Biochemist: How does a nanobody grip a surface where charged and oily side chains lie side by side, when burying a charge without a partner is costly? The target is UPF0102 protein COMX_03425 from Commensalibacter.

Target sequence: MKNSNQKLGMFAYHKGLSAENIVANYLIKQQWNILHKRFHNPYGEIDLIAKKENLLLFVEVKARKKMNDALAAISLHQQKRLLKAASYYLEYHYPEIENVRFDLIAIDQLGQIEHFENIILTEN

Starting nanobody: QLQLVESGGGLVQAGGSMRLSCAASGTFRILWIGWHRQAPGKQRELVAKIDLGDIFYDDSVKGRFTISRDNTKNTVYLQMNSLKVEDTAVYYCAALVNNDGIKRYWGQGTQVTVSS

Computed backbone of the complex, before any changes:
């Protein structure tokens, strides 16, 4: 399992596939329905938008040199941008949906994937 | 569970003013809160919202409606001025909150009727 994911990531990297495409394929294998890649609106860009059952997923994709850098890479500023861009998407495309999640998926130079769920921390 | 309680609706003459209130009960952290409306036979539409401090208005109400929030009371207000018959609708409070997951909640709705 881990070896096939690593080999797939390395293969896709050598063929010039983007990090978003590699992550989208990973999510499809996790039975997500990919709705959008690199969705842009007035508040910014959302790297991936996916849906599974009654859950809408917004994904930040991070390409990095080493896997141990991942969580330090998502600042409060980036979190706020993602929330505003996602809120815009929700109001115009899925006004009825009740469940939403924000994930970070990191991919390194070797194509290894690390998936961090529920990355949005709200500070009042 | 979060409850959103609207108040302030009713009957008003065209050109008049009305203020809606939406009180959020519970210990939830609200990511955005705002108002939608639904006129008879029409789809529900966004009217105004406060999203992490930024305010949005639909073009049809810009300049006439003002949204504001009292964080100490966890309440959002919609001040509606220069009301038109076209503003007649059920007005719904809505919020996106983070409470062990991000969820959207709706209030029960309050009727606003603008008579000519």
């Amino acid at each position: 399992m881990k070896n096939s994911n690593q080999k797939l990531g390395m293969f896709a990297y050598h063929k010039g596939l983007s990090a978003e495409n590699i992550v989208a394929n990973y999510l499809i294998k996790q039975q997500w329905n990919i709705l959008h890649k690199r969705f842009h609106n007035p508040y910014g860009e959302i790297d991936l938008i996916a849906k599974k059952e009654n859950l809408l997923l917004f994904v930040e994709v991070k390409a990095r040199k080493k896997m141990n850098d991942a969580l330090a890479a998502i600042s409060l500023h980036q979190q706020k941008r993602l929330l505003k861009a996602a809120s815009y998407y929700l109001e115009y495309h899925y006004p009825e949906i009740e469940n939403v999640r924000f994930d970070l998926i990191a991919i390194d130079q070797l194509g290894q994937i690390e998936h961090f769920e529920n990355i949005i921390l709200t500070e009042n | 569970q979060l409850q959103l309680v609207e108040s302030g609706g009713g009957l008003v003459q065209a050109g008049g003013s009305m203020r809606l209130s939406c009180a959020a009960s519970g210990t939830f952290r609200i990511l955005w809160i705002g108002w939608h409306r639904q006129a008879p036979g029409k789809q529900r539409e966004l009217v105004a919202k406060i999203d992490l401090g930024d305010i949005f208005y639909d073009d049809s109400v810009k300049g006439r409606f003002t949204i504001s929030r009292d964080n100490t009371k966890n309440t959002v207000y919609l001040q509606m001025n220069s009301l038109k018959v076209e503003d007649t609708a059920v007005y719904y409070c809505a919020a996106l909150v983070n409470n062990d997951g991000i969820k959207r909640y709706w209030g029960q709705g309050t009727q606003v009727t603008v008579s000519s």

Structural biologist: Every structure and outcome here is a computed prediction, with nothing measured at the bench. Each variant is made from, and compared with, the best design so far, the incumbent. Numbering runs sequentially along each chain, not by an antibody scheme.

Biochemist: Does I102T, in CDR3, leave the nanobody binding better or worse?

Structural biologist: Worse, by prediction. Threonine is smaller and more polar than isoleucine, but neither design can be placed reliably on the target, so contacts offer no explanation.

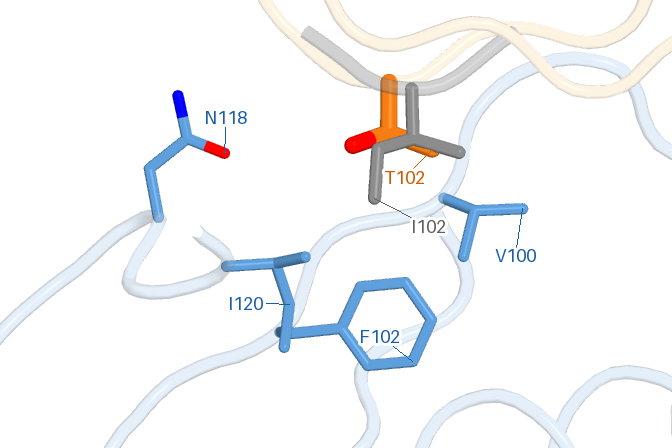
I102T near target V100 and F102, with the old side chain gray, the new orange and target residues blue. In every panel, a dashed line is a polar contact in that particular model; the discussion ignores those that don't recur across predictions.

Biochemist: If we make N98Y and R104T, both in CDR3, do we lose affinity?

Structural biologist: Yes, predicted affinity falls. The loop gains a ring and loses a positive charge, but its placement stays uncertain and neither edit can be singled out.

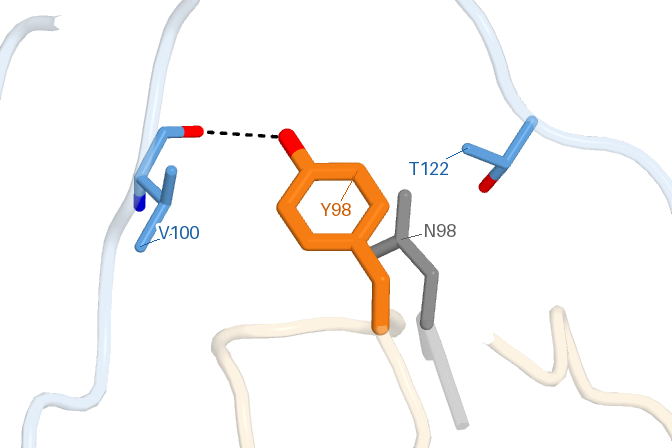
N98Y near target V100 and T122, with the old binder laid onto the new pose.

Biochemist: What happens with R104T alone?

Structural biologist: Modelled binding weakens. Replacing the arginine hurts by itself, though no dependable structure shows why. The start remains the incumbent.

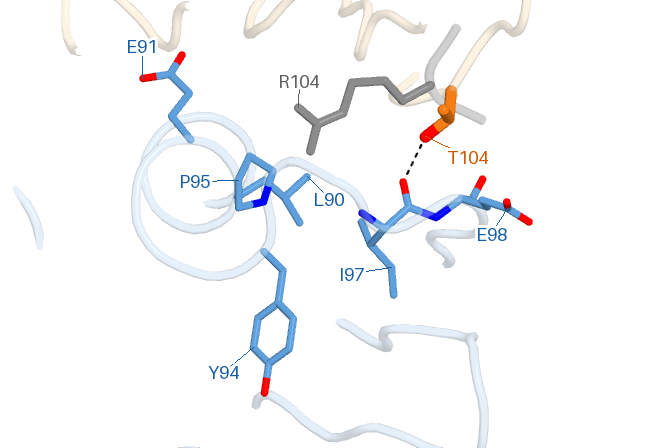
R104T near target L90, E91, P95 and E98.

Biochemist: Is L52D, in CDR2, better or worse?

Structural biologist: Better in the prediction, so it becomes the incumbent. The nanobody now takes a definite position, with D52 grazing target K80. A carboxylate plausibly suits that lysine better than leucine does, though so light a contact is thin evidence.

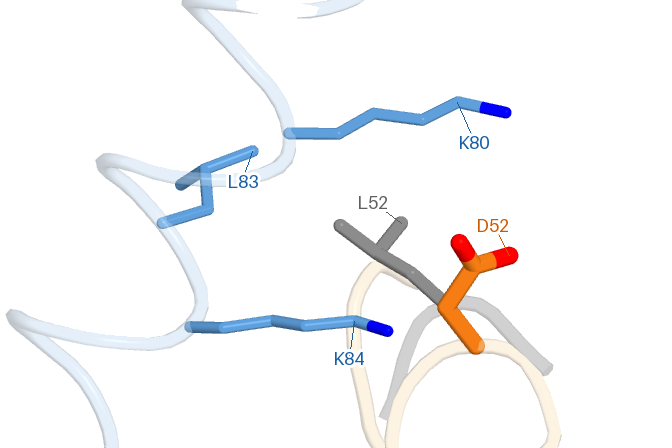
L52D near target K80, L83 and K84.

Biochemist: Do D100G and R104T, in CDR3, cost affinity?

Structural biologist: Yes, predicted affinity falls sharply, and the placement becomes uncertain again. Binder D100 only brushes target T122. Binder R104, however, rests against target L90, P95 and E98, forms a salt bridge with E91, and hydrogen-bonds to the backbones of P95 and E98. Its loss is the likelier cause.

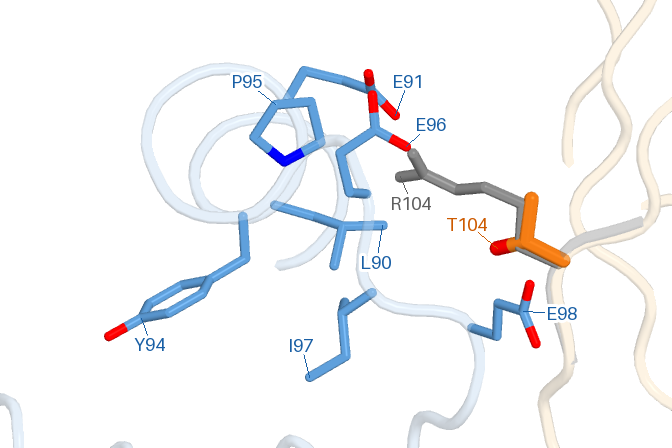
R104T laid onto the earlier design's pose, near target E91, P95 and E98.

Biochemist: What happens with I55L in CDR2 plus N98T in CDR3?

Structural biologist: Binding is expected to weaken. Neither residue at binder position 55 touches the target consistently. T98 lacks the hydrogen bond N98 makes to the backbone of target L121, and binder K49 stops leaning on target E91. Those losses may outweigh binder D52 settling against target K80.

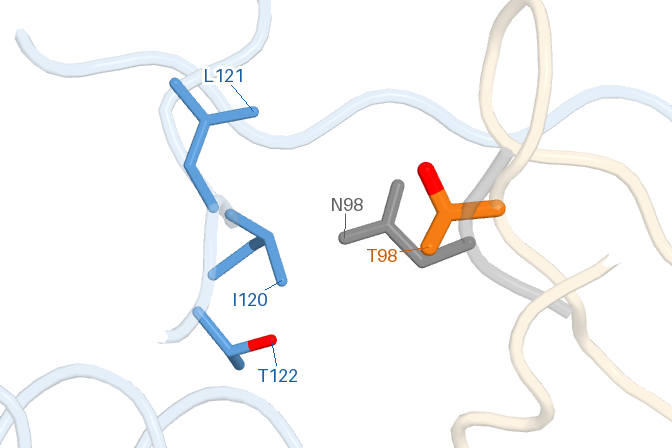
N98T near target I120, L121 and T122.

Biochemist: Tell me whether R104S binds better or worse.

Structural biologist: Far worse, as modelled, with no reliable placement. This isolates binder position 104. Serine is short and neutral, so it presumably cannot replace arginine's salt bridge to target E91 or its reach along the neighbouring loop.

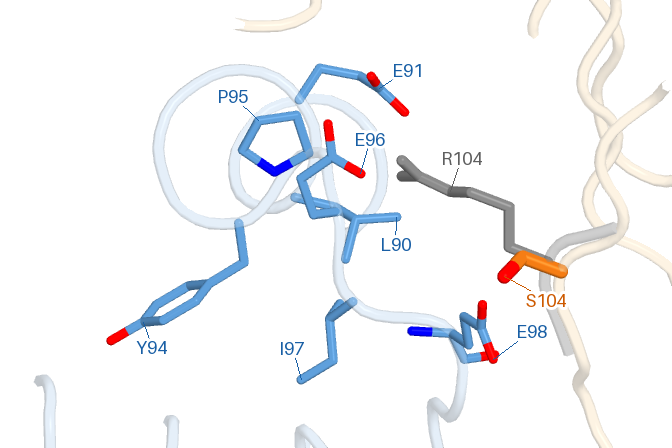
R104S laid onto the earlier design's pose, near target E91, P95 and E98.

Biochemist: With W32F in CDR1 and D51I in CDR2, do we lose affinity?

Structural biologist: No, we gain predicted affinity, and both edits carry forward. Binder W32 only skims target S87 and E91, while F32 nestles against L83, S87 and L90. Binder D51 hardly reaches target K84 and S87, while I51 presses on L83 and K84. Both probably suit the helix's nonpolar surface, including lysine's hydrocarbon stem, but their contributions are inseparable here. Binder R29 also gains contact with target N124, and binder D52 with target K80.

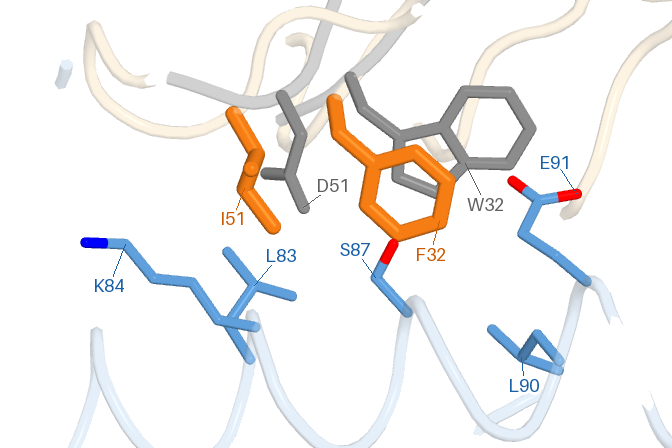
W32F and D51I near target L83, K84, S87 and L90.

Biochemist: What does K103R, in CDR3, do to binding?

Structural biologist: Nothing much, by prediction, so the incumbent stays. Binder K103 grazes target E98 and N99. Arginine hydrogen-bonds to N99, but binder R29 loses its bond to the backbone of target E123, perhaps cancelling the gain.

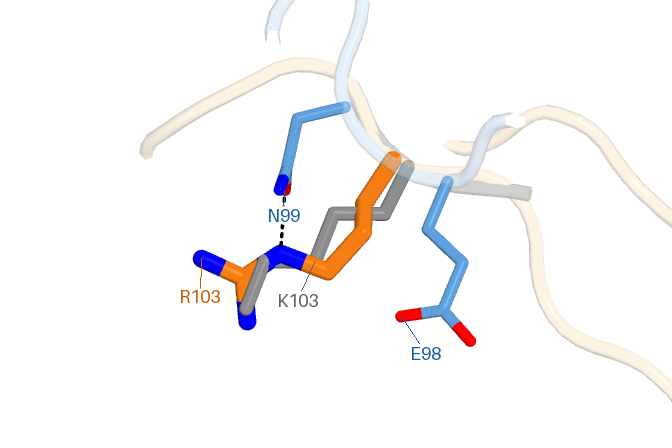
K103R near target E98 and N99.

Biochemist: Are L31D and F32E together, in CDR1, better or worse?

Structural biologist: Worse, as computed. Binder D31 keeps leucine's contact with target L83, and both D31 and binder N98 gain hydrogen bonds to target T122. But E32 trades the ring's packing for a hydrogen bond to target S87 and sits near negatively charged E91. Repulsion and lost packing probably outweigh the new bonds.

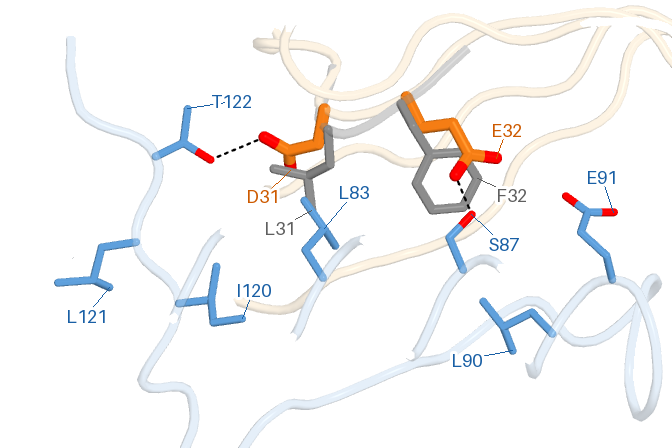
F32E and L31D near target L83, S87, E91 and T122.

Biochemist: If we make G101D, in CDR3, does affinity drop?

Structural biologist: No, it is predicted to rise, giving a new incumbent. Neither glycine nor aspartate makes lasting target contact. Binder L96 gains packing against target V100, while binder R29 lets go of target E123 and N124. The loop's shape may change, but the contacts do not clearly explain the gain.

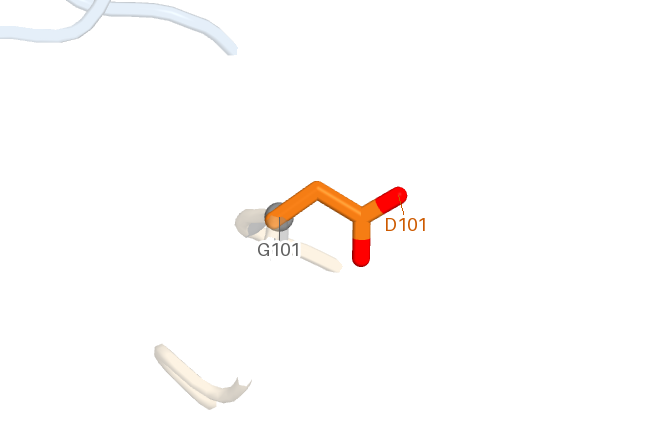
G101D, with no target residue close enough to draw.

Biochemist: What happens with I51T and D54Q, in CDR2?

Structural biologist: Modelled binding gets much weaker, and the complex is no longer well defined. The variant removes both the isoleucine lying against target L83 and K84 and the aspartate forming a salt bridge with K84. Either loss could be responsible.

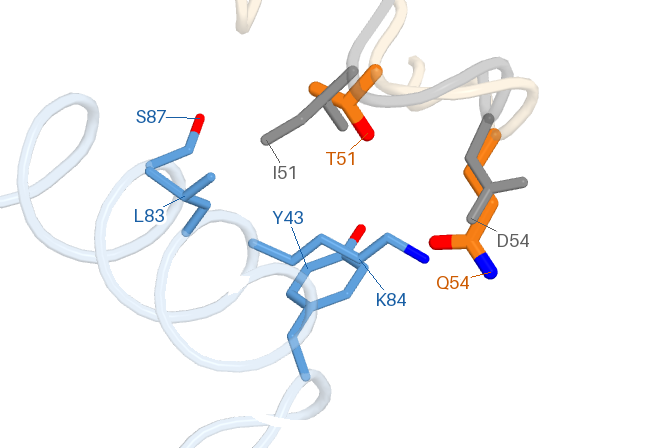
D54Q and I51T near target Y43, L83 and K84.

Biochemist: Does L96W, in CDR3, leave the nanobody holding the target more or less tightly than the incumbent does?

Structural biologist: Less tightly, in the prediction. Leucine touches target V100, and tryptophan extends that to L90, I97, E98 and N99, with new hydrogen bonds elsewhere. Yet binder F32 loses target L90, and binder I51 loses target L83. The added bulk may disturb the fit along the helix.

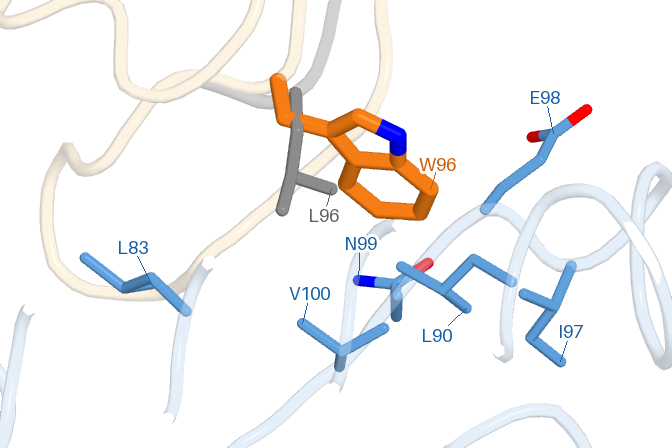
L96W near target L90, I97, E98, N99 and V100.

Biochemist: Do we lose affinity with F32M and I102Q?

Structural biologist: Yes, the predicted loss is large. Binder M32 keeps target L83 and S87 but loses L90. Binder Q102 keeps the backbone hydrogen bond to target V100, but abandons isoleucine's packing on V100 and F102 for R101 and N118, hydrogen-bonding to the latter. Polar contacts seem a poor exchange for hydrophobic ones, though either edit could dominate.

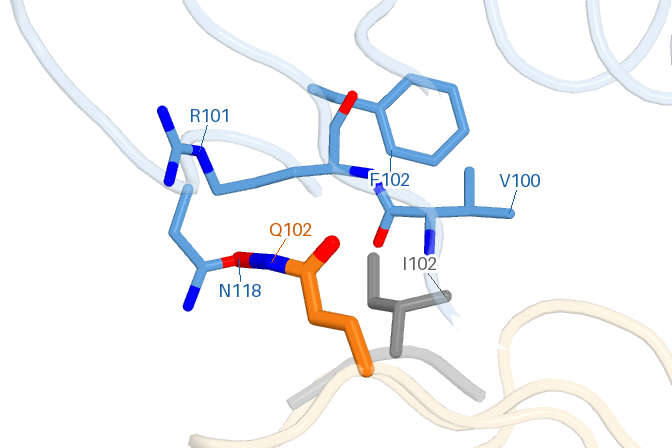
I102Q near target V100, R101, F102 and N118.

Biochemist: What becomes of binding with F32N and I51D?

Structural biologist: It is expected to weaken. Binder N32 offers a hydrogen bond to target S87 in place of the ring's packing, and D51 merely brushes target K84 and S87. Binder F56 and L96 also lose packing, though binder R104 gains target L90. Together, these polar residues appear to cover the helix poorly.

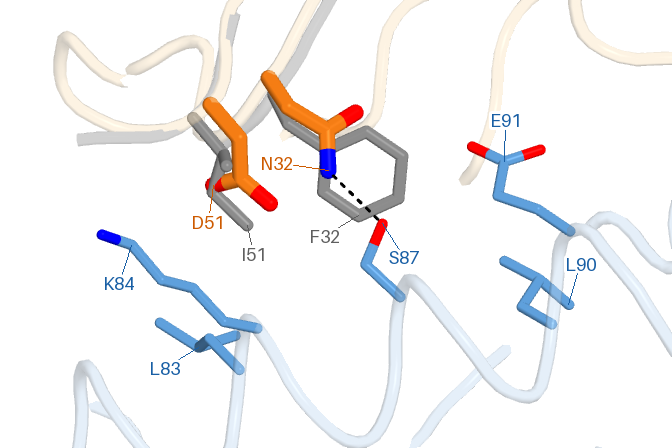
F32N and I51D near target L83, K84, S87 and L90.

Biochemist: Is I51W better or worse than the incumbent?

Structural biologist: Worse, as modelled. Tryptophan keeps target K84 and reaches Y43, but leaves L83. Binder F32, F56 and L96 lose target L83, Y43 and V100 respectively, although binder D100 gains a backbone hydrogen bond to target N118. Size seems to matter here alongside hydrophobicity.

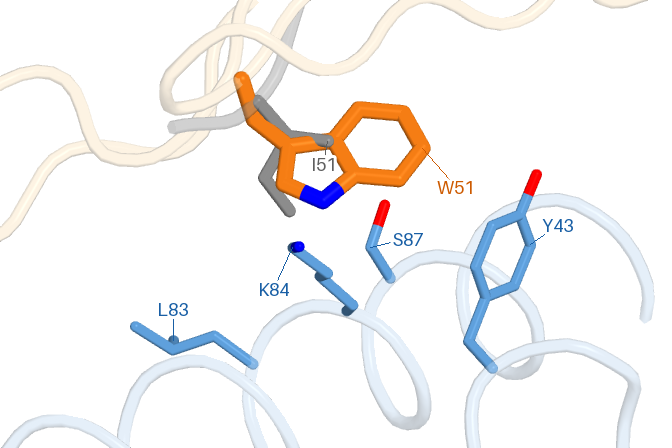
I51W near target Y43, L83 and K84.

Biochemist: If we make K49Y in CDR2 and D100G in CDR3, do we lose affinity?

Structural biologist: No, computed affinity rises, and this becomes the incumbent. Y49 keeps lysine's hydrogen bond to target S87 and contact with E91, adding packing on S87 and a hydrogen bond to the backbone of Y88. Binder D100 has no steady partner, whereas the G100 backbone hydrogen-bonds to target N118. Elsewhere, binder F32 shifts from target L83 to E91, binder L46 and D52 gain target Y92 and K84 respectively, and binder F56 leaves target Y43. Either edit may help.

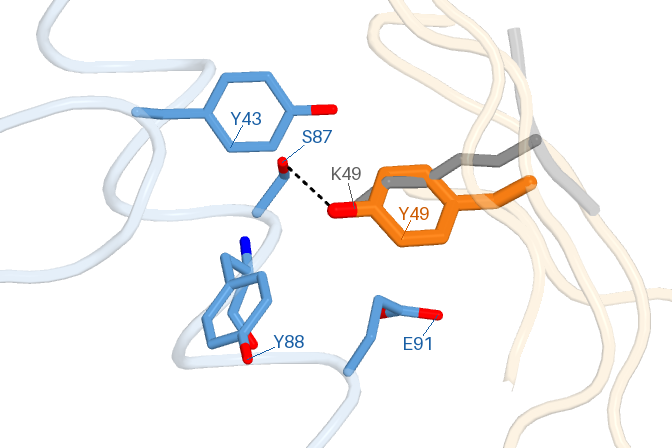
K49Y near target S87, Y88 and E91.

Biochemist: What happens if we go with N98D?

Structural biologist: Predicted binding is roughly unchanged, so the incumbent stands. Binder N98 lightly touches target I120, L121 and T122, and aspartate grazes just I120 and T122, perhaps too loosely for its charge to matter.

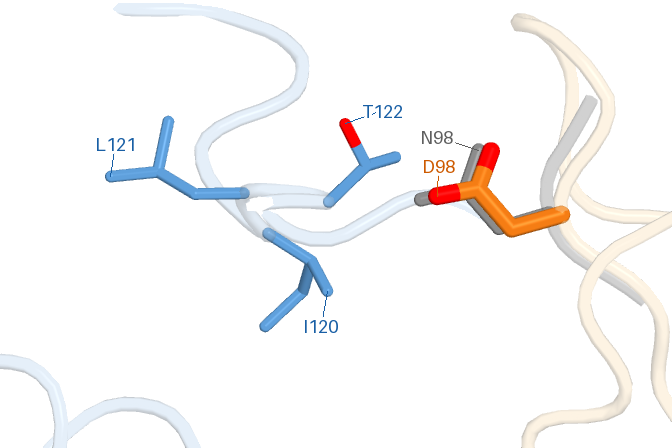
N98D near target I120, L121 and T122.

Biochemist: Which design comes out best overall?

Structural biologist: The one carrying W32F, K49Y, D51I, L52D, D100G and G101D. It is predicted to bind far better than the start, with a confidently modelled interface.

Its sequence: QLQLVESGGGLVQAGGSMRLSCAASGTFRILFIGWHRQAPGKQRELVAYIIDGDIFYDDSVKGRFTISRDNTKNTVYLQMNSLKVEDTAVYYCAALVNNGDIKRYWGQGTQVTVSS

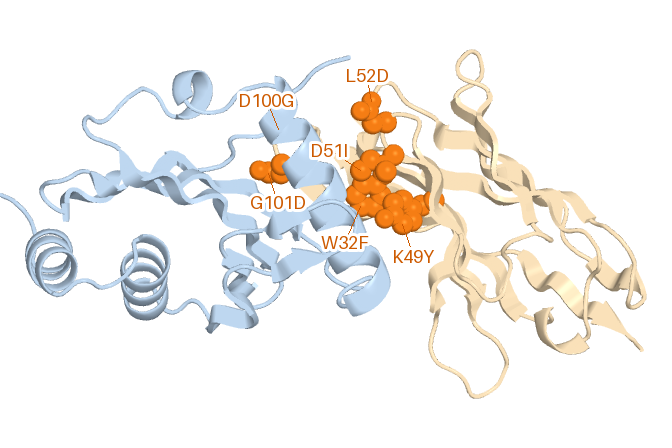
The final complex, with the target pale blue, the binder pale orange and side chains that differ from the start as orange spheres.

Biochemist: So what does this target want from a binder?

Structural biologist: The predictions favor well-fitted hydrophobic side chains flanked by complementary charges. Binder F32, Y49 and I51 cover the target helix from L83 to E91. Binder L96 and I102 meet target V100, with I102 also pairing with that strand's backbone and touching target F102. Target K80 and K84 suit acidic partners, binder D52 and D54, while target E91 suits the long, positive binder R104, whose importance is the most clearly isolated.

They disfavor short neutral residues at binder position 104 and tryptophan at 51 or 96. Judging from paired edits, they also disfavor polar replacements at 32, 51 and 102, including an acid beside target E91. Extra contacts alone are no sign of improvement, since they can come at the expense of the existing fit.